The target is a peroxiredoxin of the SACOL1771 subfamily from Bhargavaea beijingensis. The site lies across several β-strands and an adjoining loop, and the binder is a 112-residue nanobody.

Target sequence: MAMGKKEIKIVWTGGVAGSGKLEGEYLKTELAIPRSYKGSGEGSEPMELLVSAAATCYIATLTSILENRKLPVEDVTMDSEIEASKEGMKITHVPQIALSADATEEQRQAAEKAMELADKACTVGNLLEKAGAEIDIRGLVLNR

Starting nanobody sequence: EVQLVESGGGLVQAGGSLRLSCVASGIKDRIINYAWYRQPPGNERDWVATILLFRTLYADSVKGRFTVSRDNAKNTLYLQMNSLEPEDTATYYCWDYDKKIWGQGTLVTVSS

Predicted starting complex, target first:
Amino acid sequence: MAMGKKEIKIVWTGGVAGSGKLEGEYLKTELAIPRSYKGSGEGSEPMELLVSAAATCYIATLTSILENRKLPVEDVTMDSEIEASKEGMKITHVPQIALSADATEEQRQAAEKAMELADKACTVGNLLEKAGAEIDIRGLVLNR
Amino acid sequence: EVQLVESGGGLVQAGGSLRLSCVASGIKDRIINYAWYRQPPGNERDWVATILLFRTLYADSVKGRFTVSRDNAKNTLYLQMNSLEPEDTATYYCWDYDKKIWGQGTLVTVSS
């Protein structure tokens, strides 16, 4: 994690059925309690924010590794999911790395390795694993 | 052991539709990171479509005509092919990116 402070402000109105506004320097969103807990369900909530933090850490770490290795990356996209079950909390990241058409097999293997290295280096993911969450990386290097 | 078996191929007139199936036996999880490829007669295998966790990706030549989908309860990947053209004639293969396994293929012939 980066050193320093990050600050957010929240204003909540209307009780359980009401809503909140979260404001940080860059993050601004509506908050709501899920309908399953008698809320409106018309806003973000802790599970969505948690997977967003994990996904942001992962893709930033992955991007840094890909750049440091000078791989011919054209695009990086990612789908991420968080699920609570009887086994606990599980986060799945499915990054997709598109390399240039002339990328070598060695460069493709390096991109695949970068996804593993990003998982090990992601501090937010590591913190969640220490707390009992499972992090699963199922990414692809695309042929384009 | 994971095995992929494609079906649903056949002869169809141009403008027609087919739905292909790929049954993935022996998998331990959901259908994620699967693709359809096709091999036209006398040519190399070409990528057609990929299904990921949420998003789907399509080759430009099939966008708007083909739809990839899945049924995780049946461990089955589908390819709905509409507005078929003779250029769509090929053997269609299912590909599991994680296990790097091909199916055996199903032949689609589109007549003019």

Numbering is sequential along each chain and follows no antibody scheme. The target's strands expose Thr77, Asp79, Glu81, Val94, Gln96, Leu140 and Leu142, and its loop carries Arg138. All structures and binding effects here are model predictions, not experimental findings. Each step mutates the parent sequence, meaning the best nanobody so far, and is compared with it.

Step 1 combines Asp29→Glu in CDR1 with Tyr97→Asp in CDR3. Asp29 forms a salt bridge with target Arg138, and Tyr97 rests on target Leu140. For predicted binding, the pair is inconsequential, and the parent stays. Both new residues keep the same partners, which may explain the tolerance, although CDR2 loses backbone hydrogen bonds to target Asp79.

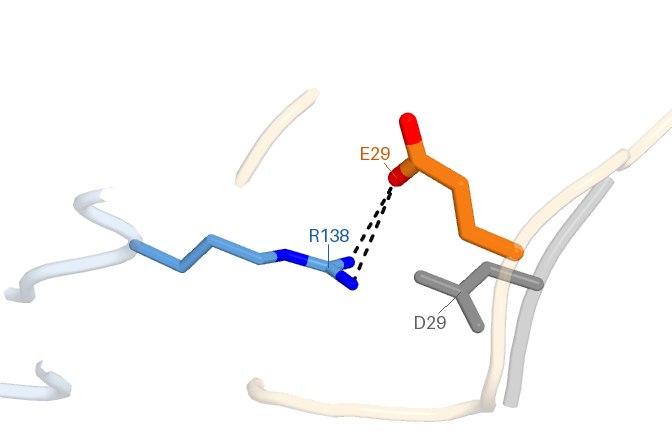
Asp29→Glu beside target Arg138, with the old side chain gray, the new one orange and target residues blue. Dashes in these pictures mark polar contacts in a single prediction; the text counts only contacts that most of the models share.

Step 2 makes Arg55→Gln in CDR2 and Asp98→Arg in CDR3. Arg55 touches target Thr77 and holds target Asp79 by a salt bridge and a backbone hydrogen bond; Asp98 pairs with target Arg138. As far as modelled binding goes, the combination is detrimental and is dropped. No reliable placement emerges. Lost salt bridges and repulsion near target Arg138 are plausible causes, but the mutations cannot be separated.

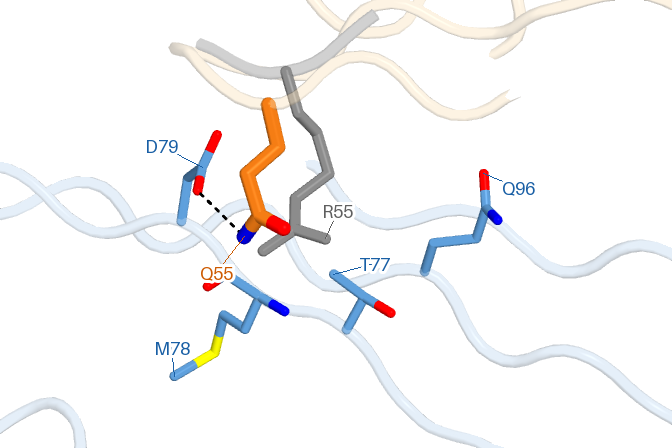
Arg55→Gln with target Thr77, Met78, Asp79 and Gln96.

Step 3 tests Leu53→Ile in CDR2, where the leucine lies against target Asp79, Ser80 and Val94. If this mutation is introduced, binding is expected to weaken, so leucine stays. The variant cannot be docked with confidence. Isoleucine is similarly hydrophobic but branches nearer the backbone, suggesting that shape matters here.

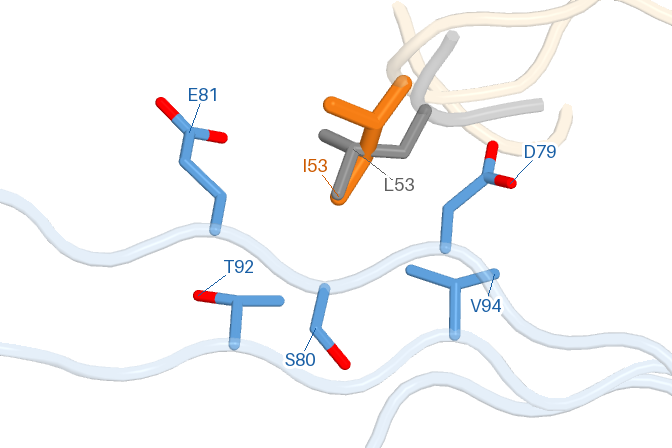
Leu53→Ile with target Asp79, Ser80, Glu81 and Val94.

Step 4 introduces Leu57→Glu at a CDR2 residue that only grazes target Leu142. Per the model, binding moves neither up nor down, and the parent is retained. Glu57 brushes target Gln96, while binder Lys100 gains a salt bridge with target Glu112. Position 57 seems peripheral in this parent.

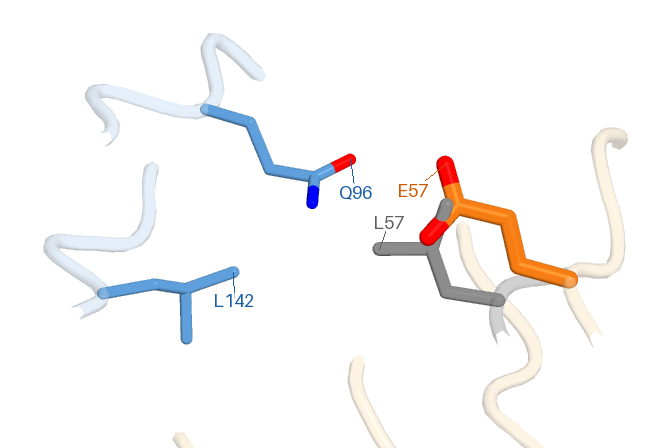
Leu57→Glu with target Gln96 and Leu142.

Step 5 makes Phe54→Arg in CDR2. Phe54 lies against target Asp79 and Glu81 and hydrogen-bonds to the former through its backbone. For predicted binding, the mutation makes little difference and is not kept. Arg54 still touches target Asp79, but binder residues 54 and 55 lose their backbone bonds to it. Despite the acidic surroundings, no new salt bridge forms.

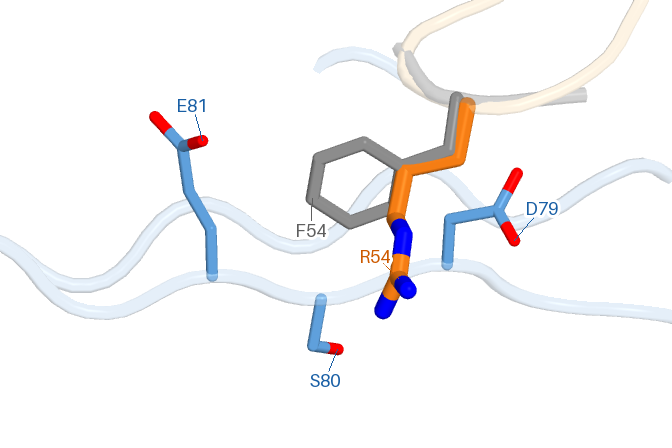
Phe54→Arg with target Asp79, Ser80 and Glu81.

Step 6 pairs Leu52→Pro with Leu53→Phe in CDR2. Leu52 contacts target Gln96 and Leu140, and Leu53 contacts target Asp79, Ser80 and Val94. In terms of computed binding, the pair is detrimental and is discarded. The resulting complex is uncertain. Proline may distort the loop, or the ring may fit poorly.

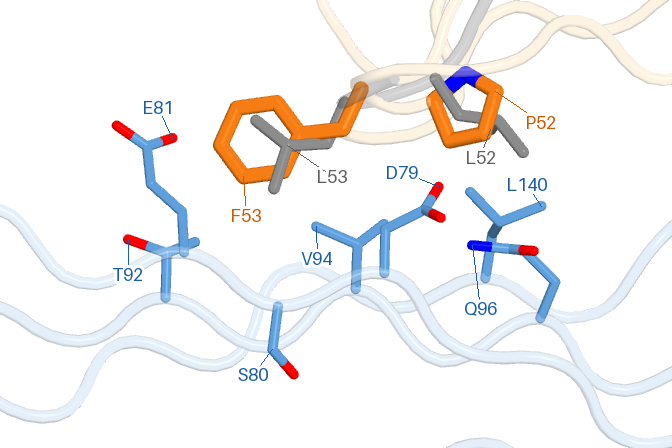
Leu52→Pro and Leu53→Phe with target Asp79, Val94, Gln96 and Leu140.

Step 7 makes Ile32→Ser in CDR1 and Asp98→Tyr. Both original residues engage target Arg138, the isoleucine by packing and the aspartate by charge. With these mutations, binding is predicted to weaken, and the parent stands. No dependable binding mode is found, perhaps because both interactions with that arginine are disturbed at once.

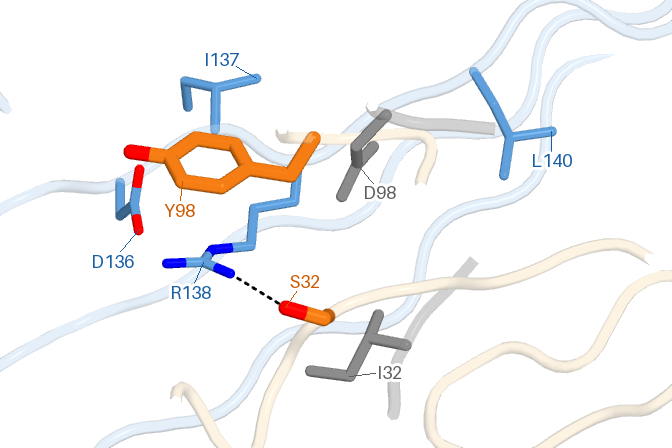
Ile32→Ser and Asp98→Tyr with target Asp136, Ile137, Arg138 and Leu140.

Step 8 tests Arg55→Thr alone, replacing the residue that touches target Thr77 and forms a salt bridge with target Asp79. Modelled binding moves sharply upward, and this variant becomes the parent sequence. Thr55 keeps the backbone bond to target Asp79 and hydrogen-bonds to it in place of the salt bridge. Binder Trp47, in the framework, now meets target Leu142, binder Thr50 hydrogen-bonds to target Gln96, and binder Leu52 shifts from target Gln96 to Thr77. A short hydroxyl-bearing side chain probably lets CDR2 seat better than a long, flexible arginine does.

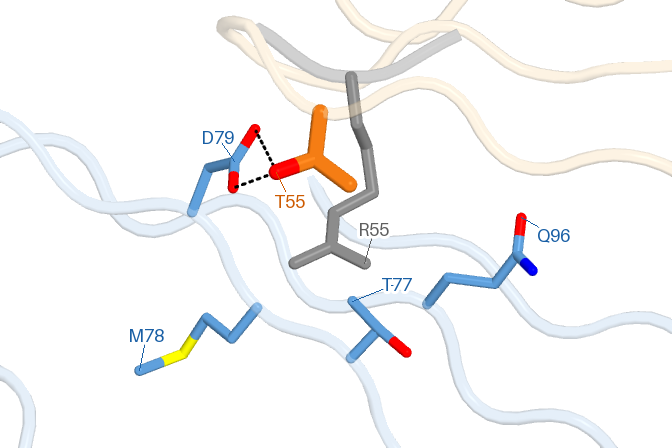
Arg55→Thr with target Thr77, Met78, Asp79 and Gln96.

Step 9 makes Leu53→Phe by itself. Leu53 now contacts target Asp79, Ser80, Glu81 and Val94, with a backbone hydrogen bond to Asp79. For predicted binding, the mutation is harmful, and leucine remains. Phe53 preserves these contacts and also reaches target Thr92, so the contacts do not explain the decline; the ring may simply fit less comfortably.

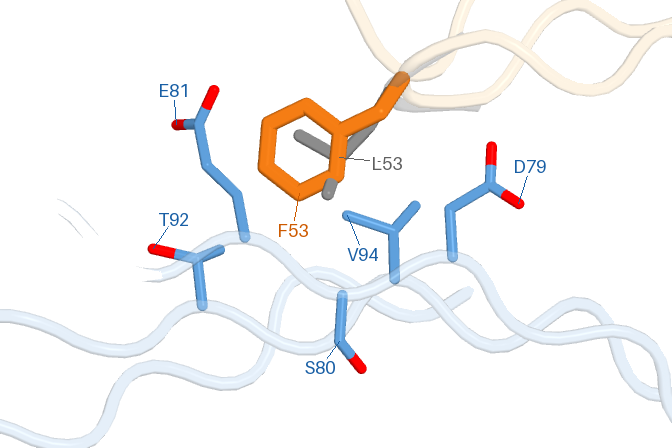
Leu53→Phe with target Asp79, Glu81, Thr92 and Val94.

Step 10 combines Leu52→Ile and Leu57→Asn. In this parent, Leu52 lies against target Thr77, Asp79 and Val94, and Leu57 against target Thr77 and Gln96. As far as modelled binding goes, the pair is strongly detrimental and is rejected. Ile52 moves toward target Gln96 and Leu140, and Asn57 makes no lasting contact. Binder Trp47 and Thr50 lose their recently gained contacts and binder Leu53 its backbone bond, suggesting that CDR2 is unseated.

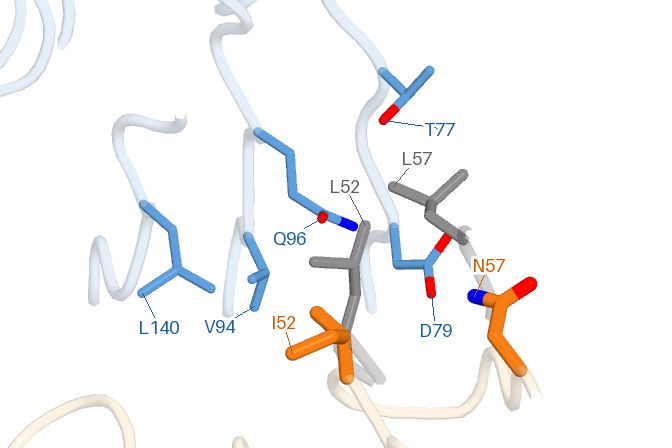
Leu52→Ile and Leu57→Asn with target Thr77, Asp79, Val94 and Gln96.

Step 11 introduces Tyr97→His, where the tyrosine rests on target Leu140. With this mutation, binding is expected to stay about the same, so the parent is unchanged. His97 keeps that contact and hydrogen-bonds to target Glu112 and the backbone of target Gly139. The cost of shedding water from these polar groups may offset the new bonds.

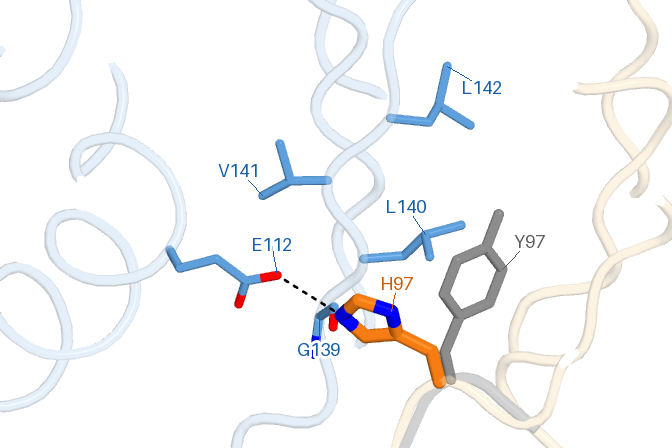
Tyr97→His with target Glu112, Gly139 and Leu140.

Step 12 makes Ile32→Phe and, in CDR2, Thr50→Trp. Ile32 leans on target Arg138, and Thr50 hydrogen-bonds to target Gln96. Per the model, binding moves steeply downward, and neither mutation is kept. Phe32 touches target Val94 and Arg138, while Trp50 trades the hydrogen bond for contact with target Leu140 and Leu142. Binder Leu52 leaves target Thr77, so the added bulk may displace CDR2.

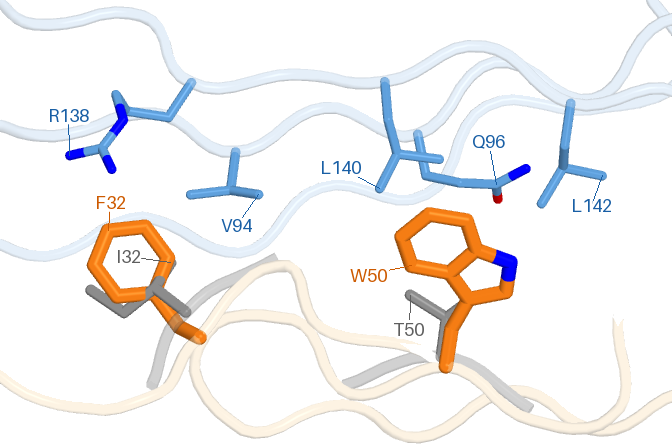
Ile32→Phe and Thr50→Trp with target Val94, Gln96, Arg138 and Leu140.

Step 13 pairs Ile32→Leu with Leu57→Phe, at residues that contact target Arg138 and target Thr77 and Gln96, respectively. For computed binding, the pair is harmful and is set aside. Both replacements keep their partners, but binder Trp47, Thr50 and Leu52 lose the contacts gained in step 8. That rearrangement may account for the decline, though either mutation could cause it.

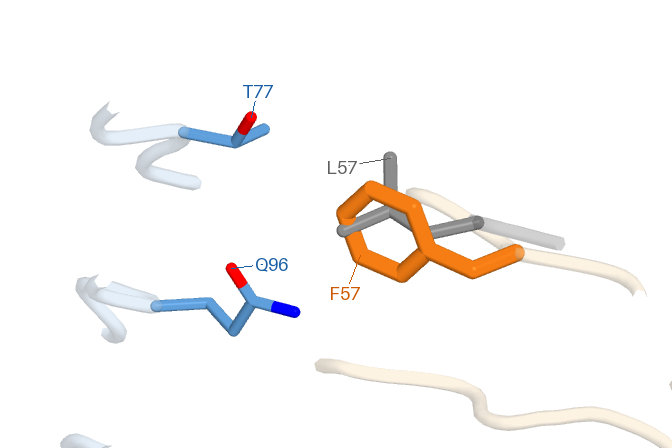
Leu57→Phe with target Thr77 and Gln96.

Step 14 tests Leu53→Asp, at the leucine spanning target Asp79, Ser80, Glu81 and Val94. In terms of predicted binding, the mutation is severely detrimental, and the parent stays. The model finds no convincing complex. A carboxylate here would probably be repelled by the target's acidic residues while giving up hydrophobic contact with target Val94.

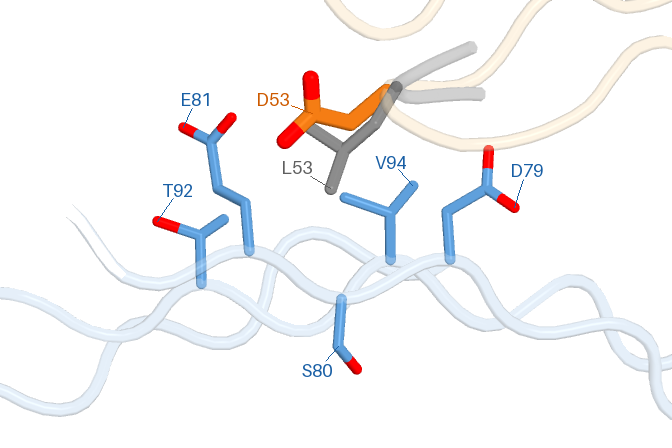
Leu53→Asp overlaid on the parent's pose, with target Asp79, Glu81 and Val94.

Step 15 combines Asn33→Pro in CDR1 with Leu57→Val. Asn33 touches target Val94 and hydrogen-bonds to the backbone of target Arg138; Leu57 contacts target Thr77 and Gln96. If both are introduced, binding is predicted to improve, and the variant becomes the parent sequence. Pro33 nestles against target Val94, Arg138 and Leu140, and Val57 touches target Gln96. Binder Thr50 gains contact with target Leu140 and binder Leu52 with target Gln96, while binder Asp98 loses its salt bridge. Better nonpolar packing may outweigh the lost polar bonds, but neither mutation can be credited alone.

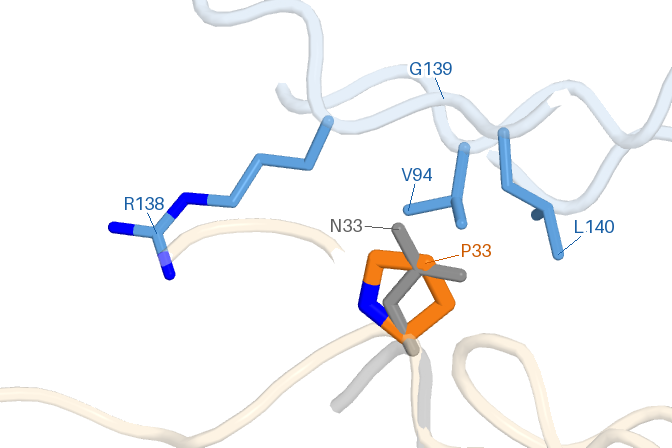
Asn33→Pro with target Val94, Arg138, Gly139 and Leu140.

Step 16 makes Leu53→Gln and Tyr97→Phe. Leu53 covers target Asp79 to Glu81 and Val94, and Tyr97 contacts target Leu140. Modelled binding moves far downward, and the pair is dropped. No trustworthy placement results. Position 53 is the likelier cause, given its earlier sensitivity, although this step does not isolate it.

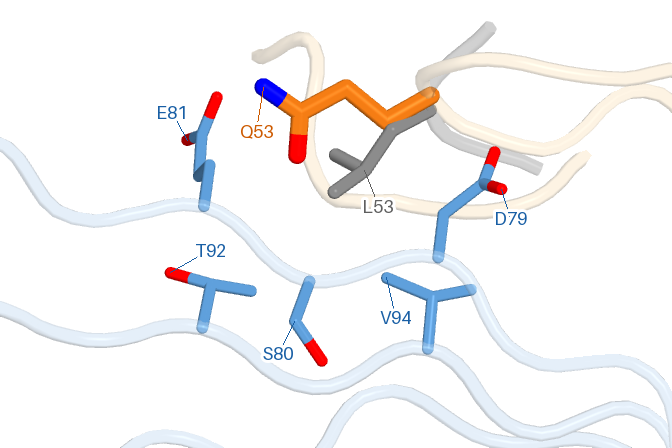
Leu53→Gln overlaid on the parent's pose, with target Asp79, Glu81 and Val94.

Step 17 pairs Leu52→Gly with Val57→Leu. Leu52 contacts target Thr77, Asp79, Val94 and Gln96, and Val57 contacts the same glutamine. For predicted binding, the pair is very harmful and is not carried forward. The binding mode becomes uncertain. Since earlier parents accommodate Leu57, the cavity and flexibility left by glycine are the more probable explanation.

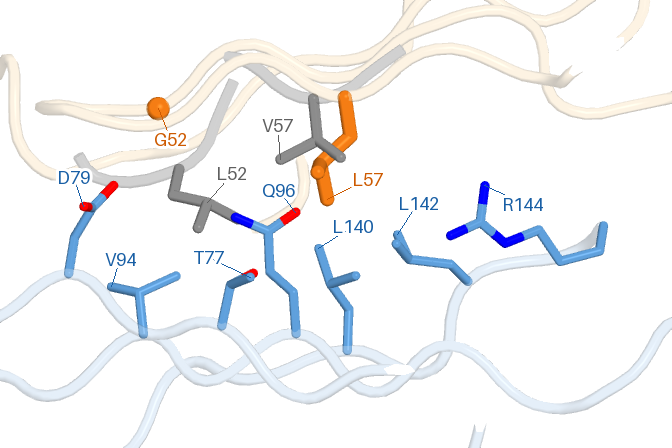
Leu52→Gly and Val57→Leu with target Thr77, Asp79, Val94 and Gln96.

Step 18 makes Tyr34→Met in CDR1 and Tyr97→His. Tyr34 has no persistent target contact, and Tyr97 lies on target Leu140. As far as modelled binding goes, the pair is beneficial and is adopted. His97 retains that contact and hydrogen-bonds to target Glu112, while Met34 also makes no lasting contact. Binder Lys99 comes near target Arg138, a potentially repulsive pairing. Because His97 alone is neutral in an earlier parent, the gain may reflect an indirect effect of Met34 or the changed background.

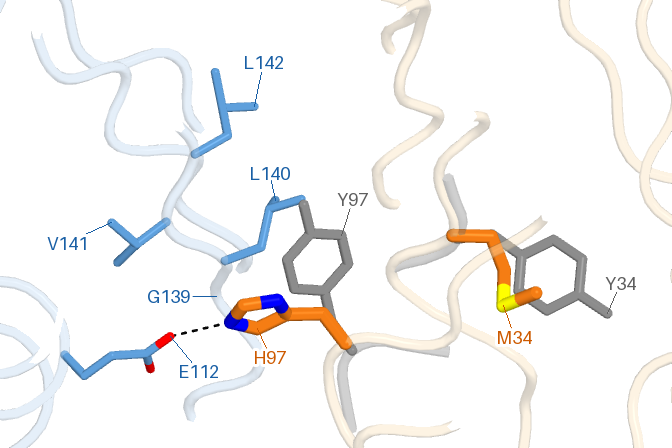
Tyr34→Met and Tyr97→His with target Glu112, Gly139 and Leu140.

The best design overall carries Asn33→Pro, Tyr34→Met, Arg55→Thr, Leu57→Val and Tyr97→His. It is predicted to bind far better than the starting nanobody, with a confidently modelled interface.

Final nanobody sequence: EVQLVESGGGLVQAGGSLRLSCVASGIKDRIIPMAWYRQPPGNERDWVATILLFTTVYADSVKGRFTVSRDNAKNTLYLQMNSLEPEDTATYYCWDHDKKIWGQGTLVTVSS

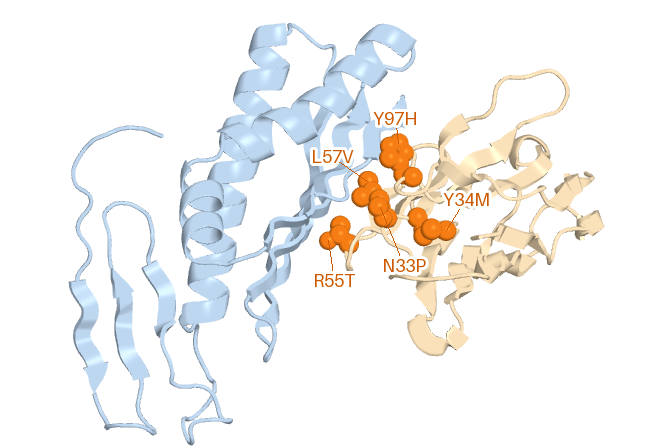
The final complex, with the target pale blue, the binder pale orange and side chains that differ from the start as orange spheres.

The predictions favor a binder anchored by CDR2, with backbone hydrogen bonds from positions 53 to 55 to target Asp79. The clearest preferences are leucine at 53, over target Val94, and a small hydrogen-bonding threonine at 55. Combined mutations also support leucine at 52 and threonine at 50, both against target Gln96, and compact nonpolar residues at 33 and 57. In the final model, binder Asp29 and Arg30 form salt bridges with target Arg138 and Glu81, respectively, binder Ile32 leans on target Arg138, and binder Trp47 covers target Leu142. Position 97 tolerates varied side chains over target Leu140, with histidine also reaching target Glu112.

The predictions disfavor acidic, β-branched or aromatic replacements at binder position 53 and, less certainly, any replacement of Leu52 or added bulk at 32, 50 and 57. An extra contact or salt bridge appears to matter less than keeping CDR2 well seated on the target's strands.